A nanobody against an ASCH domain-containing protein

The surface covered by the nanobody, on an ASCH domain-containing protein from Bacillota, comprised strands, hydrophobic loop residues, a basic stretch and the edge of a helix. All structures and binding effects described here came from computation rather than measurement.

Target sequence: MFALNFQSSHHEELLQSRIKNCTVRLGDLREVYAENSLVWITFGKKLSPRKKMYQAIIDKIHIKKFSQLTAEDLVHQNPTITTTEELIKFFETLYAKSISPNDIVSVIYFSEVLGE

Starting nanobody: QVQLQESGGGLVQAGGSLRLSCAASGNIFRYYDNGWYRQAPGKEREFVAAIDSGGSTGYADSVKGRFTISRDNAKNTVYLQMNSLKPEDTAVYYCASIDLMYWGQGTQVTVSS

Numbering runs sequentially along each chain, without an antibody scheme. Each variant was built on and compared with the baseline, the best design up to that point, and all mutations were in the binder.

Under A to I at position 50, in CDR2, predicted affinity fell. A50 had rested against target L47, and the variant could not be placed reliably, perhaps for lack of room for a branched side chain.

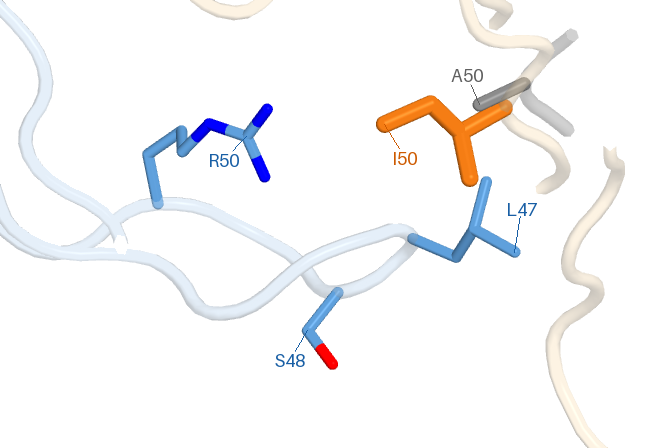
A to I at position 50 beside target L47, S48 and R50, with the old side chain gray, the new orange and target residues blue. These views use one predicted model apiece and draw its polar contacts as dashes; the text follows the consensus of the predictions, so the two can differ.

Changing R to G at position 30 (CDR1) and M to G at 101 (CDR3) left the modelled hold about the same, and the baseline stood. Binder R30 had lain near the like-charged target K97, while M101 had contacted target A3, T42, R50 and K52. Relieved repulsion may have offset the lost packing.

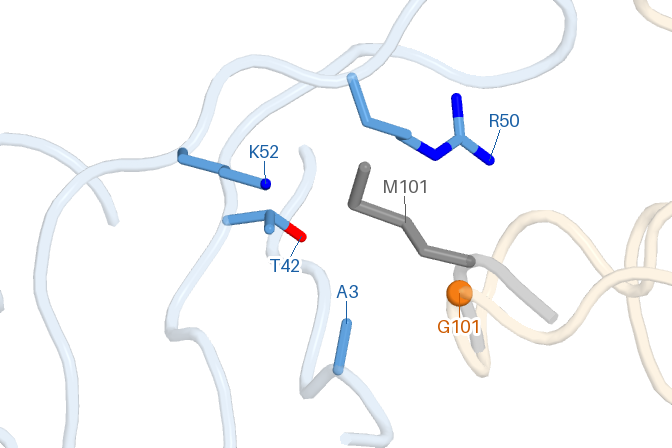
M to G at position 101, with target A3, T42, R50 and K52.

Y to I at position 32 (CDR1) with L to W at 100 (CDR3) was expected to impair binding. Y32 had contacted target L29 and Y95 and hydrogen-bonded to the L26 backbone, while L100 had met target F2 and V32. No dependable pose emerged, and either mutation could have been responsible.

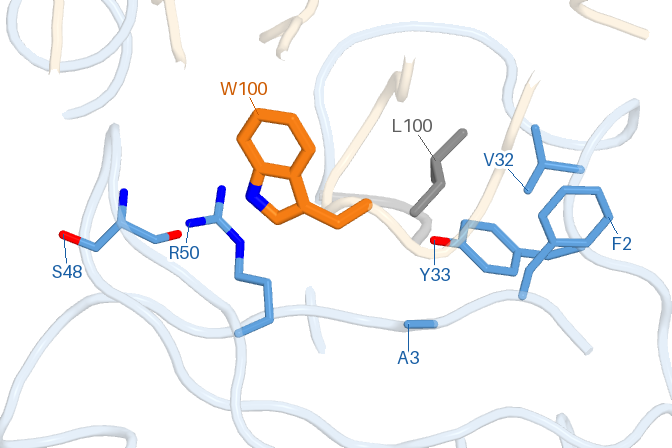
L to W at position 100, overlaid on the earlier pose, with target F2, V32 and Y33.

With I to E at position 98 and L to I at 100, both in CDR3, computed affinity dropped. I98 had lain against target R50. Although glutamate could in principle pair with arginine, the binder's placement became uncertain.

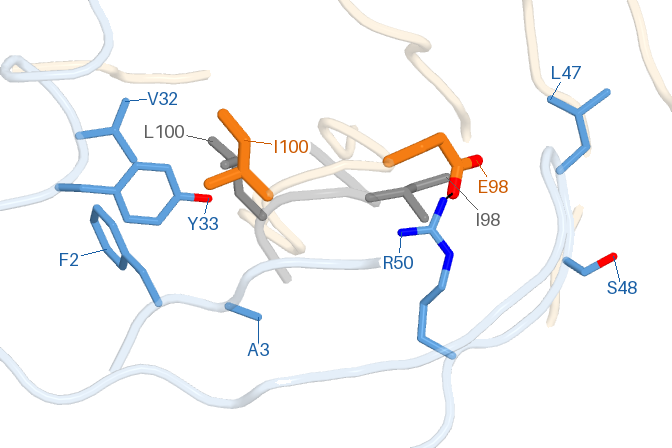
I to E at position 98 and L to I at 100, with target F2, V32 and R50.

L to I at position 100 alone tightened the predicted hold and became the baseline. Isoleucine kept the contacts with target F2 and V32 and the backbone hydrogen bond to A3. Its β-branching may have suited an extended backbone beside that strand. The result also implicated E98 in the preceding loss.

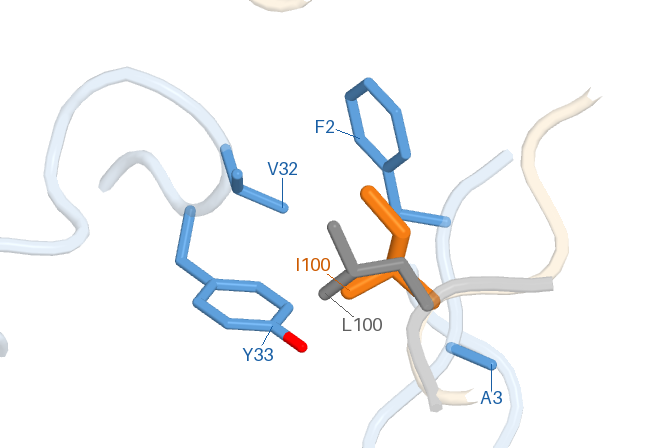
L to I at position 100, with target F2, A3, V32 and Y33.

D to Q at position 99 with Y to L at 102, both in CDR3, was predicted to impair binding severely. D99 had formed a salt bridge with target R50, and Y102 had contacted target F2. No reliable pose remained, plausibly because glutamine lacks the charge.

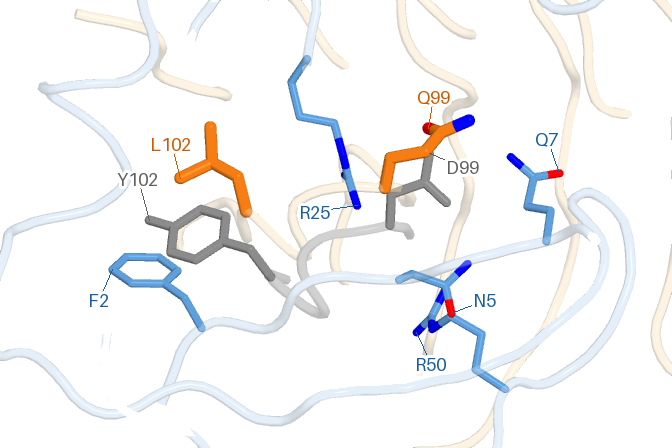
D to Q at position 99 and Y to L at 102, with target F2, N5 and R50.

Under D to L at position 99, modelled affinity fell sharply. Replacing the partner of target R50 was enough by itself to leave the pose unresolved, suggesting that the salt bridge anchored the loop.

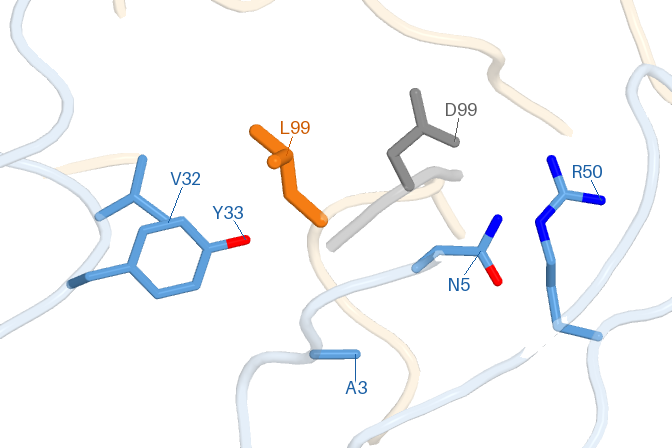
D to L at position 99, with target N5 and R50.

The change of S to G at position 53, in CDR2, made the predicted hold neither tighter nor looser and was not kept. Serine had only grazed target Y95 and glycine made no lasting contact, so little seemed to be at stake.

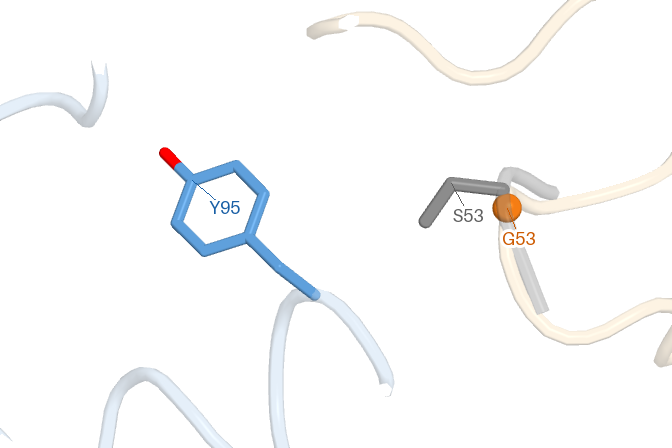
S to G at position 53, with target Y95.

D to Y at position 99 was predicted to weaken binding. Tyrosine lay against target R25 instead of pairing with R50, and binder I28 gained contact with target L29. The new packing apparently made up for only part of the missing charge.

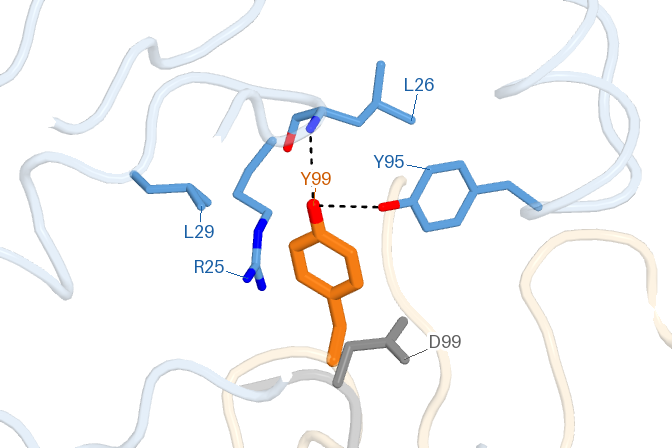
D to Y at position 99, the two binders superimposed, with target R25, L26 and L29.

With I to R at position 51, in CDR2, predicted affinity declined. I51 had scarcely reached target L47, so contacts did not explain why the pose became uncertain. Arginine may have disturbed the nanobody's own packing.

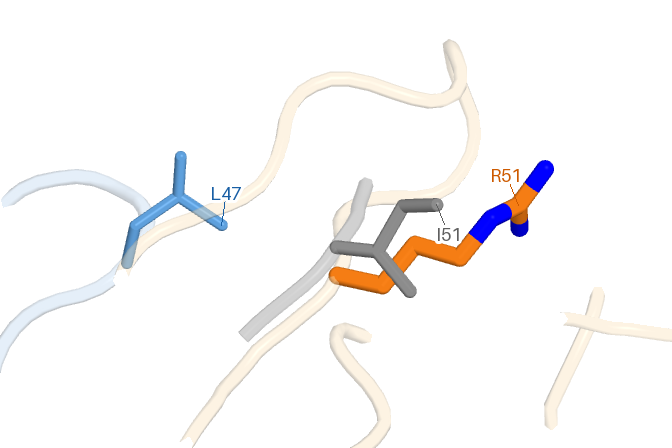
I to R at position 51, with target L47.

Changing Y to F at position 32 and Y to M at 102 tightened the modelled hold, and both entered the baseline. The new residues still met target L29 and F2, respectively. Binder Y31 gained target L29 and S53 gained Y95, while contacts with target P49, L47 and F2 were lost elsewhere. Less polar side chains may have suited these hydrophobic partners, but neither mutation could be credited separately.

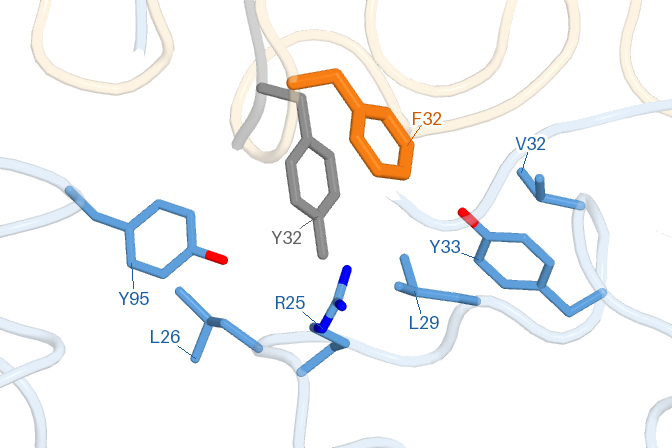
Y to F at position 32, with target L26, L29, V32 and Y95.

D to I at position 52, in CDR2, was expected to impair binding. Both residues contacted target K46 and L47. Binder D33 gained a salt bridge to K46, while I98 lost target R50. Removing an acid beside this basic loop may have outweighed the gain.

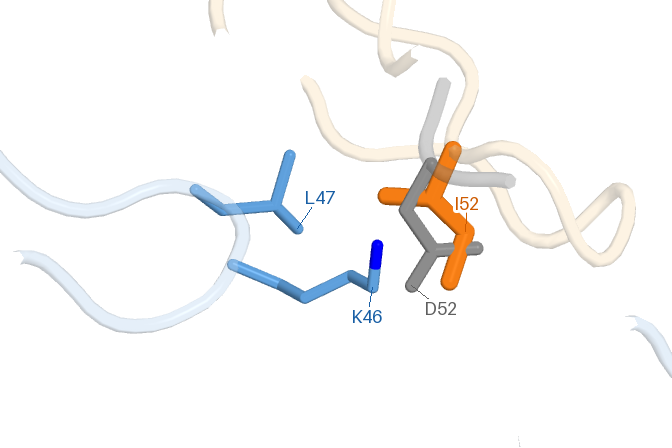
D to I at position 52, with target K46 and L47.

Under I to R at position 28 (CDR1) and G to T at 54 (CDR2), computed affinity fell steeply. I28 had brushed target V32, and G54 had lain close to target K46, L94, Y95 and A96. The variant had no trustworthy pose, possibly through crowding at 54 or the charge at 28.

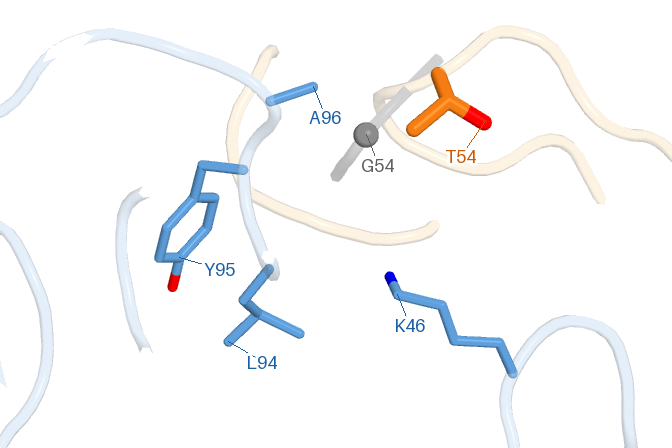
G to T at position 54, with target K46, L94, Y95 and A96.

Changing I to F at position 100 and M to G at 101 greatly loosened the predicted hold. F100 lay against target R50, giving up V32 and the backbone bond to A3. G101 retained only glancing contacts, and the salt bridge from D99 disappeared. Since G101 had been tolerated in another combination, the bulky ring was the likelier cause.

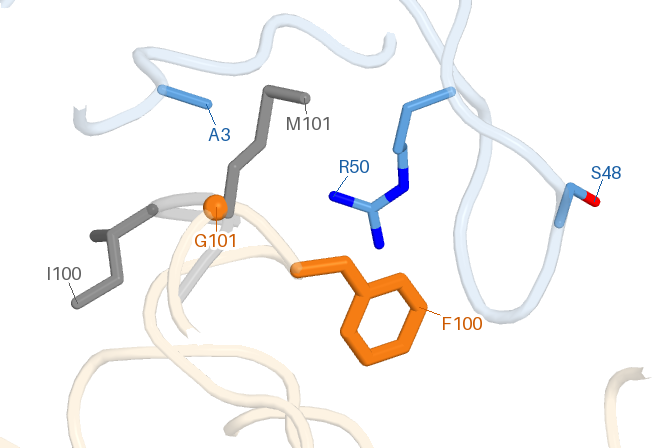
I to F at position 100 and M to G at 101, the two binders superimposed, with target A3 and R50.

S to V at position 53 with M to L at 101 was predicted to improve binding, and both were carried forward. Valine gave up a hydrogen bond to target K46 but contacted L94 as well as Y95. Leucine kept target A3 and K52 and added W40 and R50. Broader nonpolar packing plausibly explained the gain, though the two contributions were not separated.

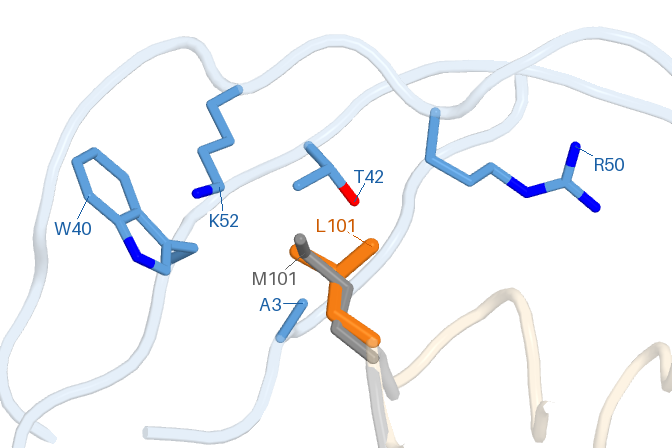
M to L at position 101, with target A3, W40, R50 and K52.

With F to L at position 29 (CDR1) and G to K at 58 (CDR2), predicted affinity hardly moved, and neither was kept. Position 29 had no stable contact in either form. K58 reached target L47, previously only grazed, without evident benefit.

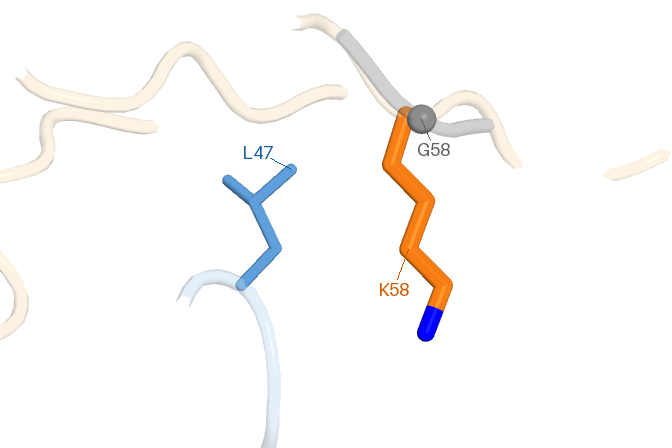
G to K at position 58, with target L47.

Changing D to Q at position 33, in CDR1, left the modelled hold much as it was, so aspartate stayed. Glutamine traded a salt bridge with target R50 for contact with L47 and a hydrogen bond to its backbone, apparently an even exchange.

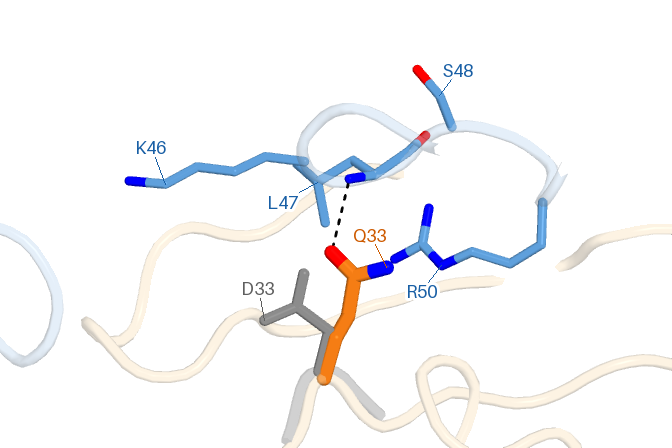
D to Q at position 33, with target L47 and R50.

N to R at position 27 with Y to L at 31, both in CDR1, was predicted to weaken binding greatly. R27 made a backbone hydrogen bond with target E31, which asparagine had only skimmed. L31 kept target L26 and L29 but lost G27, and binder D99 lost target N5. Losing the broad ring may have mattered, but the contacts did not explain so large a drop.

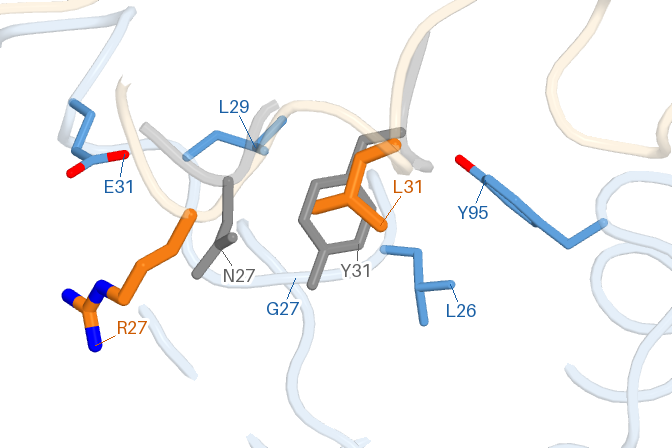
N to R at position 27 and Y to L at 31, with target L26, G27, L29 and E31.

The best design overall carried F32, V53, I100, L101 and M102. It was predicted to bind far better than the start, with moderate confidence in its interface.

Final nanobody: QVQLQESGGGLVQAGGSLRLSCAASGNIFRYFDNGWYRQAPGKEREFVAAIDVGGSTGYADSVKGRFTISRDNAKNTVYLQMNSLKPEDTAVYYCASIDILMWGQGTQVTVSS

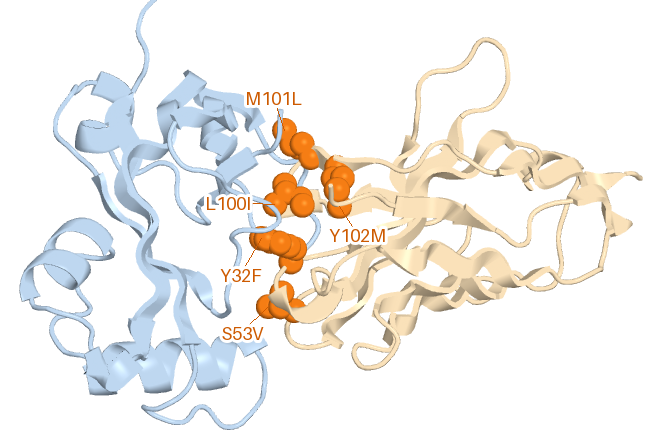
The final complex, with the target pale blue, the binder pale orange and the mutated side chains as orange spheres.

The predictions favored an interface centered on CDR3, with aspartate at binder position 99 facing target R50, isoleucine at 98 against the same arginine, and isoleucine at 100 against V32, its backbone bonded to A3. The other favored side chains, some tested only in pairs, were aromatics at 31 and 32 over target L29, valine at 53 against L94 and Y95, leucine at 101 reaching W40, and methionine at 102 on F2. Aspartate was preferred at 52, beside the basic loop, whereas 33 also accepted glutamine. The predictions argued against removing the charge at 99 or 52, enlarging A50 or placing arginine at 51 and, less certainly, against glutamate at 98, a large ring at 100 or a side chain at 54.